# Mutations in a nanobody against an Oncorhynchus CARD domain-containing protein

The starting design was a 121-residue nanobody, modelled against a helical surface of a CARD domain-containing protein from Oncorhynchus. All structures and changes in binding were predicted computationally, and none was confirmed by measurement. Numbering runs sequentially along each chain, without an antibody scheme.

Target sequence: LAVDQLRFVRPKFVENVTEPTIKRLLDGLLQKKVVNDDEKDSVNVIAERADKARAIIDMVLKKGINACLILKTLLCEFDPFFFSDLCLS

Starting nanobody: QVQLVESGGGLVQAGGSLRLSCTASGYIGKFNLLAWYRQAPGKERELVAAIDIGGSTKYADSVKGRFTISRDNTKNTVSLQMDSLKPEDTAVYYCNAILLRPELGIVDLFWGQGTQVTVSS

Here is the predicted structure of the unmutated complex.
Amino acid sequence: LAVDQLRFVRPKFVENVTEPTIKRLLDGLLQKKVVNDDEKDSVNVIAERADKARAIIDMVLKKGINACLILKTLLCEFDPFFFSDLCLS
Amino acid sequence: QVQLVESGGGLVQAGGSLRLSCTASGYIGKFNLLAWYRQAPGKERELVAAIDIGGSTKYADSVKGRFTISRDNTKNTVSLQMDSLKPEDTAVYYCNAILLRPELGIVDLFWGQGTQVTVSS
């Protein structure tokens, strides 16, 4: 299940996702209407990269399976090497 | 349906070279990521090399400088040139492809059946 898969990879995502990828993910999640402007702003005010990553993945996990599938596709699109590392190793 | 077919494996002496090839059929577009993995007996499968749609590459540290991945999008083929082979490179090598279908919320993963590479001392 997409939710369980994201929960399993959460530690690697938080530890290793880069700031440029975070920015692209937030823009994509907004465009796909998984998050709204207030939610995006709440992540953008966070100073530390790892805490931004926690906020994003936890927000998506709480929103259910369709949100998780969308995050997964966005990650594959924007950072395919990282996606491969998270999901194939 | 997508099928990945590997070729080019075999037996070679240490210091020798092999070129692996993997051809995709059943899909005409471009894969988001193409990769080679390998698995030796009793070991976990490991990434050897990957190449993305834009041509950027990634290599395992153990093969850097010896192996070269390339892709030919017109033939839907990914290749791995393996030079200066060592007995430690002995493994089954698998082709892997990632296809993103964002409108469907789908990331498809495809694996070949593998090709044996054996490097004798």

The binder's CDR2 residues Ala50, Asp52, Ser56 and Lys58 surrounded target Phe81, while Leu33 of CDR1 lay against target Pro80 and Phe81. In CDR3, Leu100 met target Thr73, Cys76 and Glu77, and Val107 met Thr73, Cys76 and Phe83. Binder Ile98 also touched target Phe83, and binder Leu109 rested on target Leu88. Framework Tyr37 contacted that same leucine and hydrogen-bonded to target Ser84.

Each variant was built on, and compared with, the best design so far, called the working design.

## Leu33Ile/Ile106Val

Variant Leu33Ile/Ile106Val behaved in the predictions as a severely compromised binder and was dropped. Binder Leu33 had covered target Pro80 and Phe81, while Ile106 in CDR3 only grazed target Thr73. Both replacements stayed hydrophobic, yet the variant could not be placed reliably, and the two effects could not be separated.

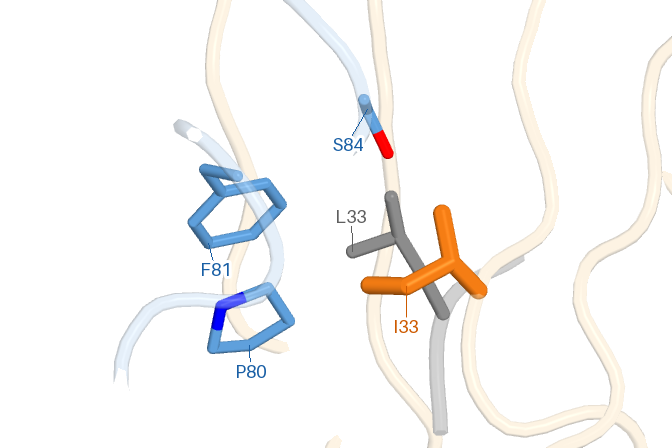
Leu33Ile beside target Pro80, Phe81 and Ser84, with the old side chain gray, the new one orange and target residues blue. Only one of the repeated predictions is pictured each time, with dashes for its possible hydrogen bonds; only those that persist from model to model count as bonds in the text.

## Asn96Leu

Asn96Leu on the target was a probable major impairment and was not kept. Binder Asn96, at the base of CDR3, had only brushed target Leu88. Leucine might seem a natural partner there, but no dependable complex emerged. The slight original contact did not explain the loss.

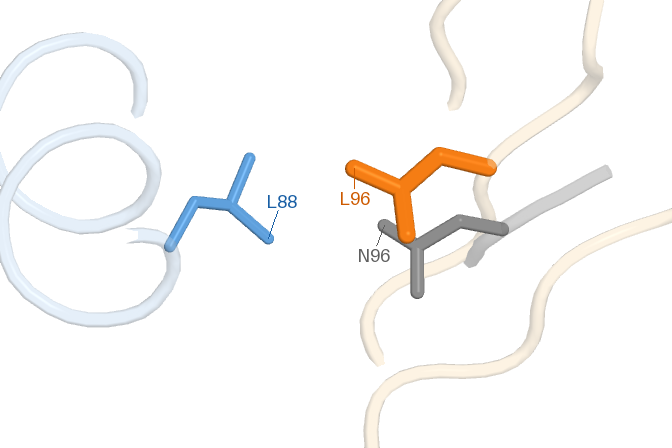
Asn96Leu with target Leu88.

## Asn32Leu

For predicted binding, Asn32Leu was strongly detrimental and was discarded. Binder Asn32 in CDR1 had made marginal contact with target Pro80, and the leucine variant had no convincing placement. The polar amide may have supported the loop's shape, though the contacts did not show this.

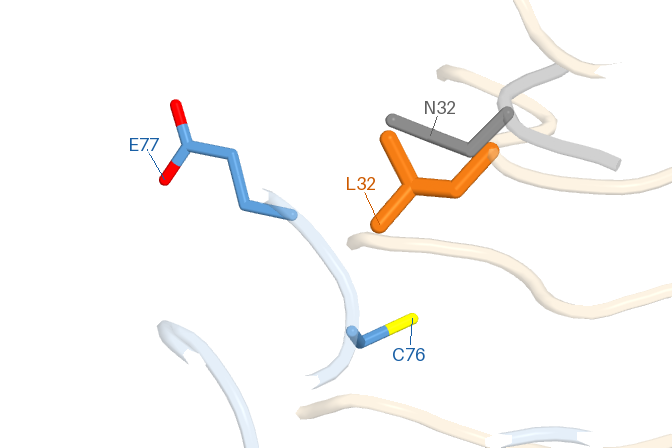
Asn32Leu near target Cys76 and Glu77.

## Leu33His/Leu100Phe

Relative to the working design, Leu33His/Leu100Phe greatly weakened the predicted association and was set aside. Binder Leu33 had lain against target Pro80 and Phe81, and Leu100 against target Thr73, Cys76 and Glu77. With both flexible aliphatic side chains exchanged for rigid rings, no reliable arrangement was found. Either change could have been responsible.

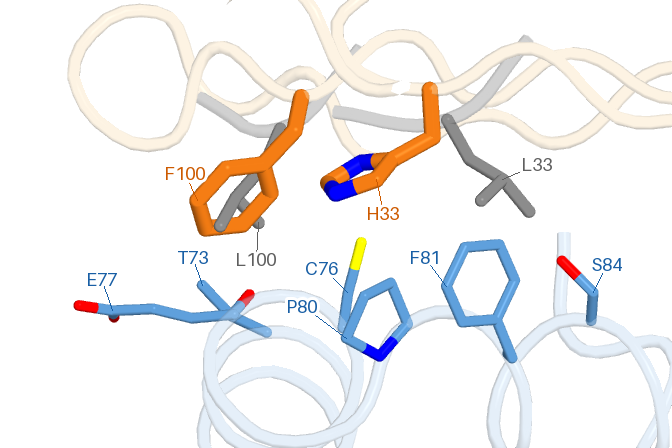
Leu33His/Leu100Phe with target Thr73, Cys76, Glu77, Pro80, Phe81 and Ser84.

## Ser56Val

In the Ser56Val variant, the predicted interaction was preserved, and the working design stayed unchanged. Valine at this CDR2 position touched target Phe81 just as serine had. The hydroxyl therefore seemed dispensable, and extra hydrophobic surface brought no evident reward.

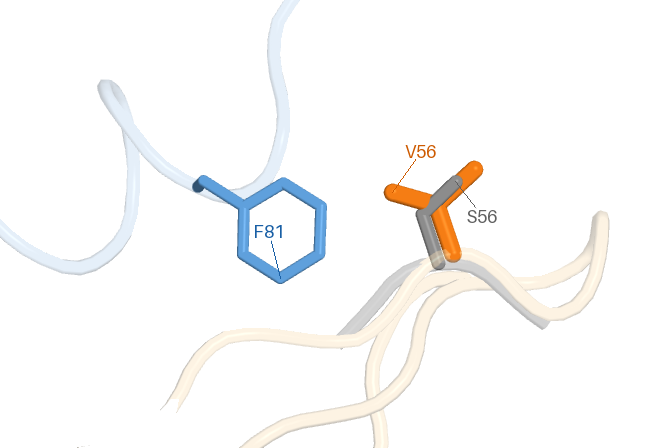
Ser56Val beside target Phe81.

## Leu33Phe

Variant Leu33Phe was modelled as a much poorer binder and was rejected. The binder's leucine had fitted against target Pro80 and Phe81, whereas phenylalanine left the complex without a trustworthy geometry. Aromatic neighbours often pair well, but this spot may have favored leucine's size and shape.

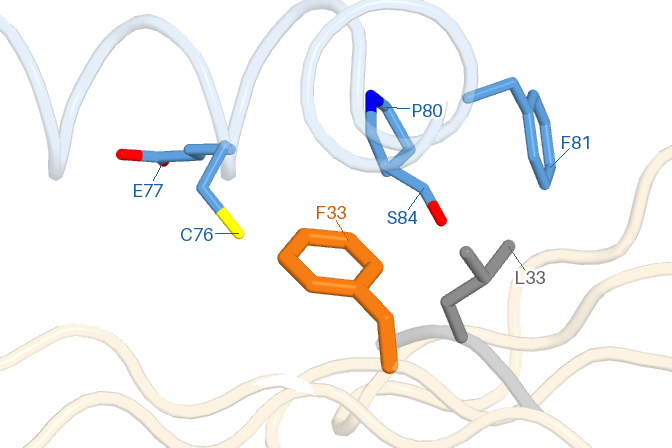
Leu33Phe with target Cys76, Glu77, Pro80, Phe81 and Ser84.

## Thr57Tyr

Thr57Tyr on the target was probably a wash and was not adopted. Binder Thr57 in CDR2 only skimmed target Phe81, and the much larger tyrosine did the same, suggesting that this side chain lay largely outside the interface.

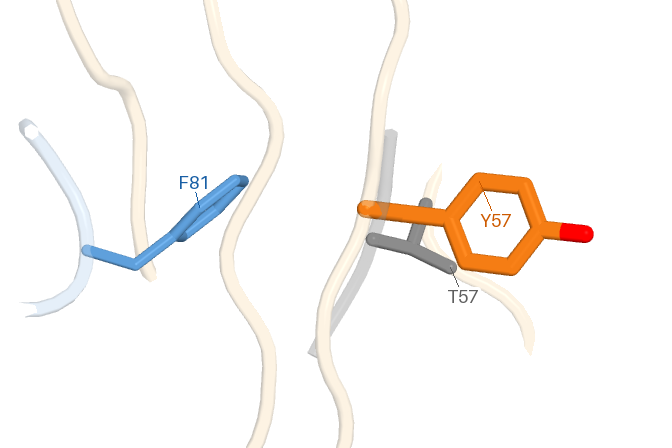
Thr57Tyr near target Phe81.

## Asp52Glu

As far as predicted binding went, Asp52Glu was highly detrimental and was left behind. Binder Asp52 had sat against target Phe81, and the glutamate variant could not be positioned with confidence. Since the charge was unchanged, the longer side chain may have crowded the ring or disturbed CDR2.

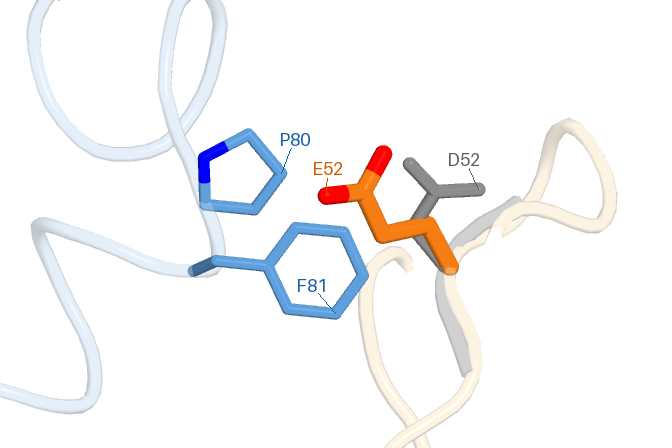
Asp52Glu, laid onto the earlier design's pose, with target Pro80 and Phe81.

## Leu109Ile

Leu109Ile strengthened the computed association and entered the working design. This CDR3 position contacted target Leu88 both before and after. Branching closer to the backbone may have improved the fit or steadied the loop, but the contacts alone did not account for the gain.

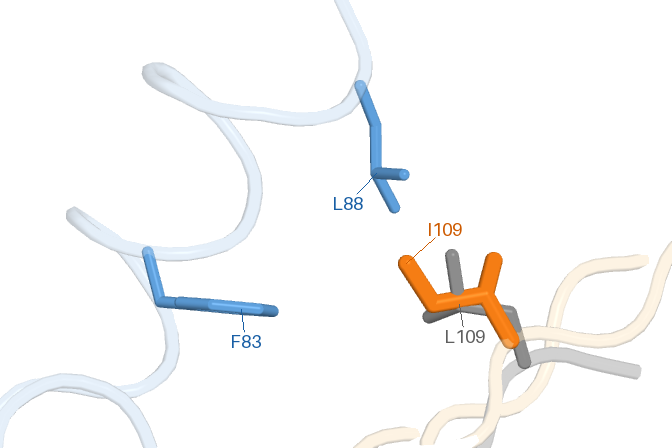
Leu109Ile with target Phe83 and Leu88.

## Pro102Arg/Val107Ile

In the Pro102Arg/Val107Ile variant, the predicted interaction was strengthened, and both CDR3 mutations were carried forward. Binder Pro102 had lacked a steady partner, whereas arginine formed a salt bridge with the negatively charged target Glu77. Ile107 kept valine's contacts with target Thr73, Cys76 and Phe83, and its extra carbon extended the side chain to Lys72. Binder Leu100 meanwhile lost touch with target Cys76. Either new contact could have helped, so the credit belonged to the pair.

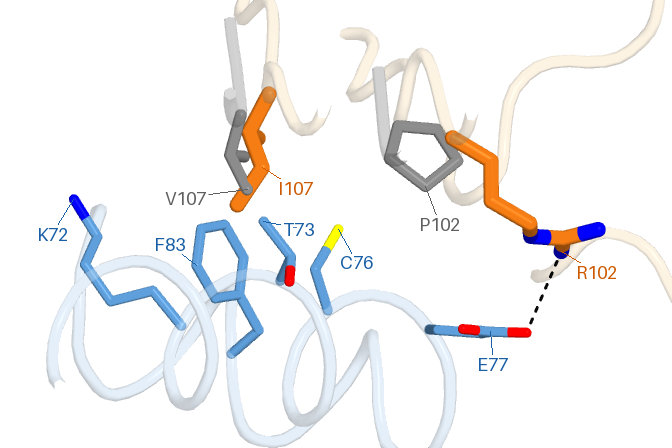
Pro102Arg/Val107Ile with target Lys72, Thr73, Cys76, Glu77 and Phe83.

## Asp52Tyr/Asn96Phe

Variant Asp52Tyr/Asn96Phe came out as a badly compromised binder in the predictions and was dropped. Aromatic rings replaced binder Asp52, against target Phe81, and Asn96, at the fringe of target Leu88, leaving no credible complex. Each position had already fared poorly with a different replacement, so both remained suspects.

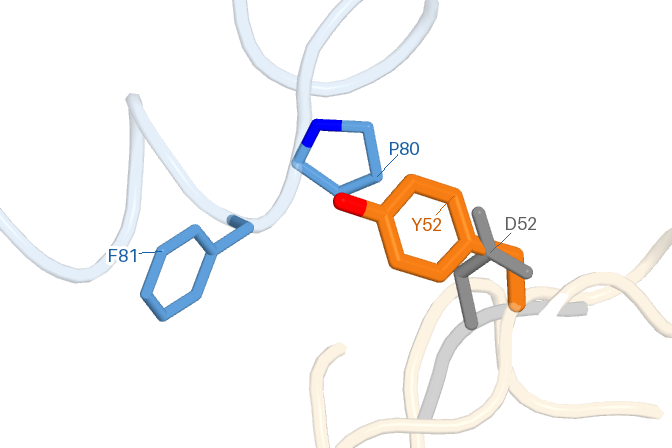
Asp52Tyr with target Pro80 and Phe81.

## Ile107Thr

Ile107Thr on the target was a probable impairment, and isoleucine stayed. The binder's threonine still met target Thr73, Cys76 and Phe83 but no longer reached Lys72. Binder Tyr37 and Trp111 gained contact with target Leu88 without making up the difference. A shorter, more polar side chain probably covered this largely nonpolar patch less well.

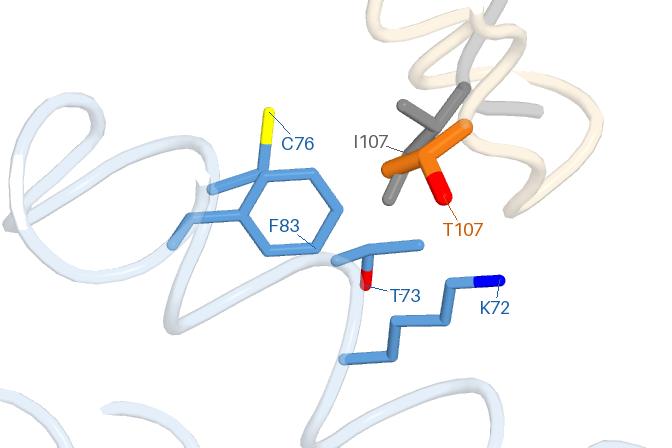
Ile107Thr with target Lys72, Thr73, Cys76 and Phe83.

## Ser56Lys/Thr57Arg

For predicted binding, Ser56Lys/Thr57Arg was neutral and was not retained. Binder Lys56 lay against target Phe81 as serine had, and Arg57 stayed as peripheral to that ring as threonine. Neither positive charge found an acidic partner on the target, which may explain the lack of benefit.

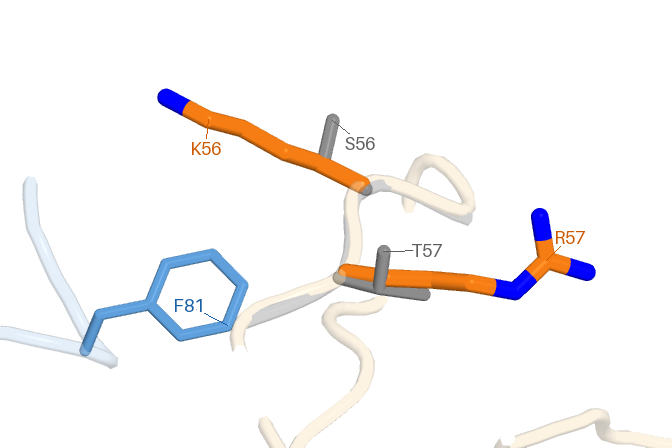
Ser56Lys/Thr57Arg beside target Phe81.

## Thr57Val/Lys58Trp

Thr57Val/Lys58Trp left the predicted association essentially unaltered and was not taken up. Binder position 57 still only grazed target Phe81, while Trp58 kept lysine's contact with that ring and added target Asp85.

Nearby, binder Tyr37 traded its hydrogen bond with the target Ser84 side chain for one with the backbone, and both Tyr37 and Leu47 settled against that serine. Binder Ile98 lost contact with target Leu88, and Leu100 with target Thr73. These gains and losses may have cancelled.

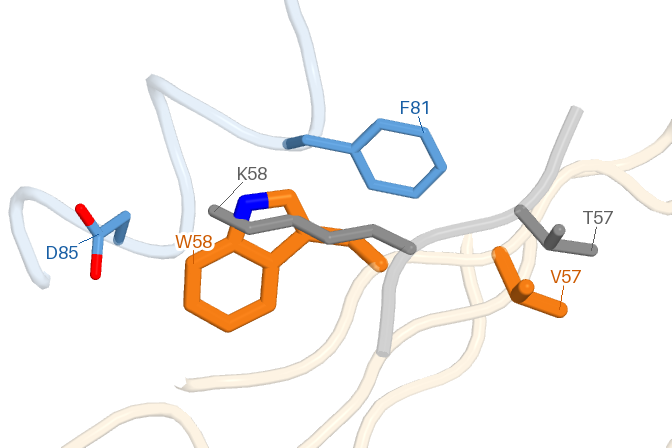
Thr57Val/Lys58Trp with target Phe81 and Asp85.

## Ser56Ile

With Ser56Ile, the modelled interaction was preserved, and serine stayed in the working design. Like valine and lysine before it, the binder's isoleucine simply maintained the contact with target Phe81. This side of the ring appeared indifferent to added bulk.

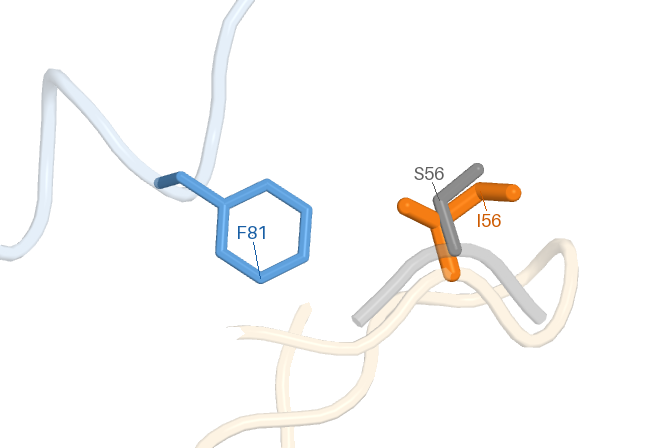
Ser56Ile beside target Phe81.

## Leu33Phe with the revised CDR3

Variant Leu33Phe, now alongside binder Arg102, Ile107 and Ile109, was predicted to be a poorer binder and was not kept. The setback was smaller than before, and this time the complex could be placed. Phenylalanine retained leucine's contacts with target Pro80 and Phe81 and added Ser84. Touching more of the target evidently did not ensure a better fit.

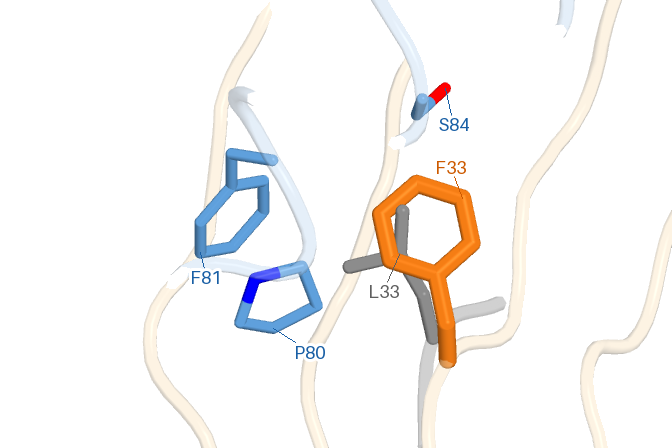
Leu33Phe with target Pro80, Phe81 and Ser84.

## Gly105Leu

Gly105Leu on the target was a probable improvement and joined the working design. Binder Gly105 in CDR3, having no side chain, had scarcely reached target Thr73. Leucine lay against both Thr73 and Ile70, plausibly burying nonpolar helix surface that glycine had left uncovered.

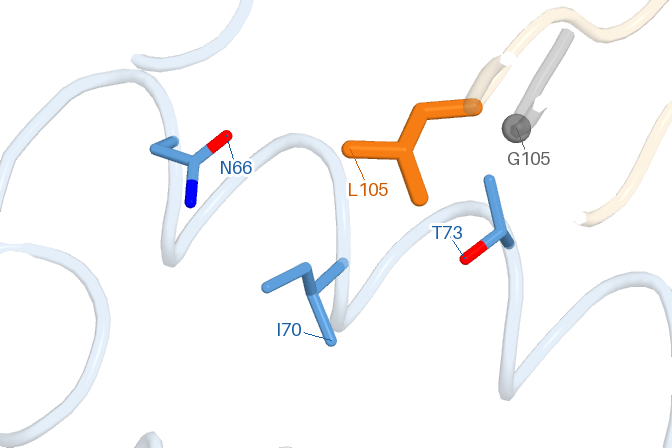
Gly105Leu with target Asn66, Ile70 and Thr73.

## Gly29Ser/Ser56Ala

As far as computed binding went, Gly29Ser/Ser56Ala was neutral and was not carried forward. Binder position 29 in CDR1 had no consistent target contact as either residue. Binder Ala56 still met target Phe81, in keeping with that position's tolerance of small and large side chains alike.

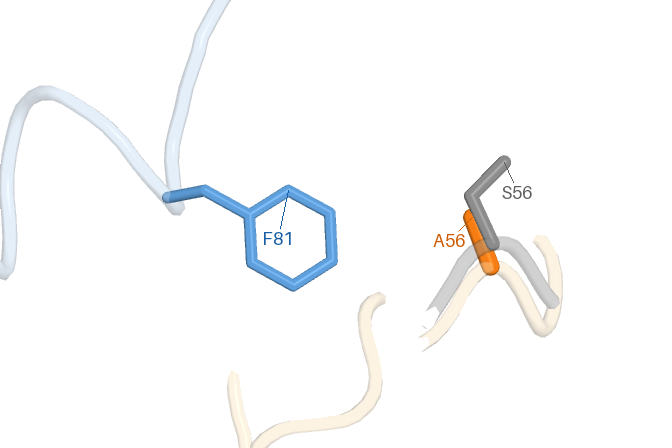
Ser56Ala beside target Phe81.

## Asn32Tyr/Leu33Ile

Relative to the working design, Asn32Tyr/Leu33Ile weakened the predicted association and was discarded. Binder Asn32 had only brushed target Glu77 and Pro80, whereas tyrosine lay against Cys76, Glu77 and Pro80 and hydrogen-bonded to the Glu77 backbone. Binder Ile33 kept leucine's contact with target Pro80 but lost Phe81.

Elsewhere, binder Leu100 regained target Cys76 and Trp111 reached target Leu88, while Tyr37 lost its hydrogen bond to target Ser84. The losses at Phe81 and Ser84 may have outweighed the gains, though neither mutation could be blamed alone.

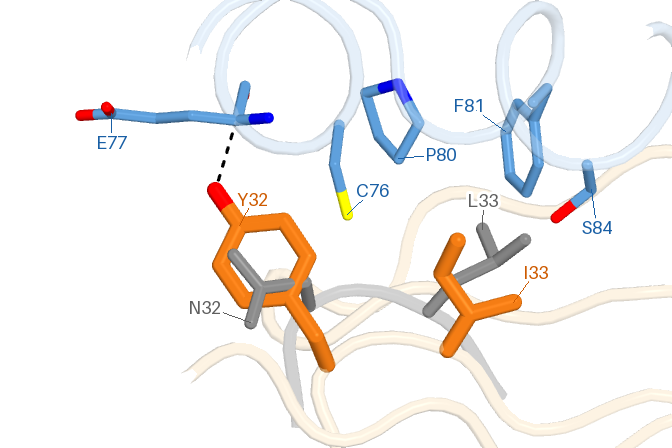
Asn32Tyr/Leu33Ile with target Cys76, Glu77, Pro80, Phe81 and Ser84.

## The resulting design

The best design overall was Pro102Arg/Gly105Leu/Val107Ile/Leu109Ile, with every retained mutation in CDR3. It had a confidently modelled interface and was predicted to bind far better than the start.

Final nanobody: QVQLVESGGGLVQAGGSLRLSCTASGYIGKFNLLAWYRQAPGKERELVAAIDIGGSTKYADSVKGRFTISRDNTKNTVSLQMDSLKPEDTAVYYCNAILLRRELLIIDIFWGQGTQVTVSS

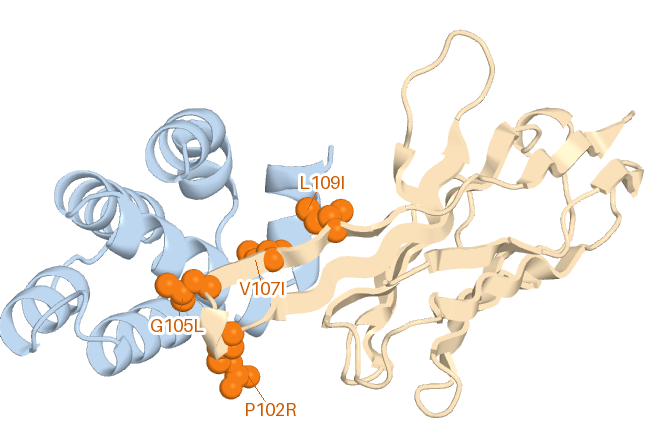
The whole final complex, with the target pale blue, the binder pale orange and side chains that differ from the start as orange spheres.

## What the predictions favored

The predictions favored aliphatic CDR3 side chains along the target's helices. Binder Leu105 covered target Ile70 and Thr73, and Ile107 spanned Lys72, Thr73, Cys76 and Phe83. Binder Ile109 met target Leu88, while Ile98 bridged Phe83 and Leu88. At target Glu77, binder Leu100 supplied nonpolar contact and Arg102 a complementary charge, although the arginine was never assessed on its own. The framework contributed hydrogen bonds from Tyr37 to target Ser84 and from Arg45 to the backbone of target Leu88.

Around target Pro80 and Phe81, the predictions favored keeping binder Leu33 and the short Asp52. The small polar Asn32 and Asn96 were also best left alone despite their slight contacts. Every variant that altered one of these positions fared worse, although some carried a second mutation. Binder positions 56 and 57 accepted varied chemistry without benefit, and tryptophan at 58, tried alongside Val57, offered no net gain.

The changes to avoid, on these predictions, were an aromatic ring at binder position 33, a longer side chain at 52, leucine at 32 or 96, and a small polar residue such as threonine at 107.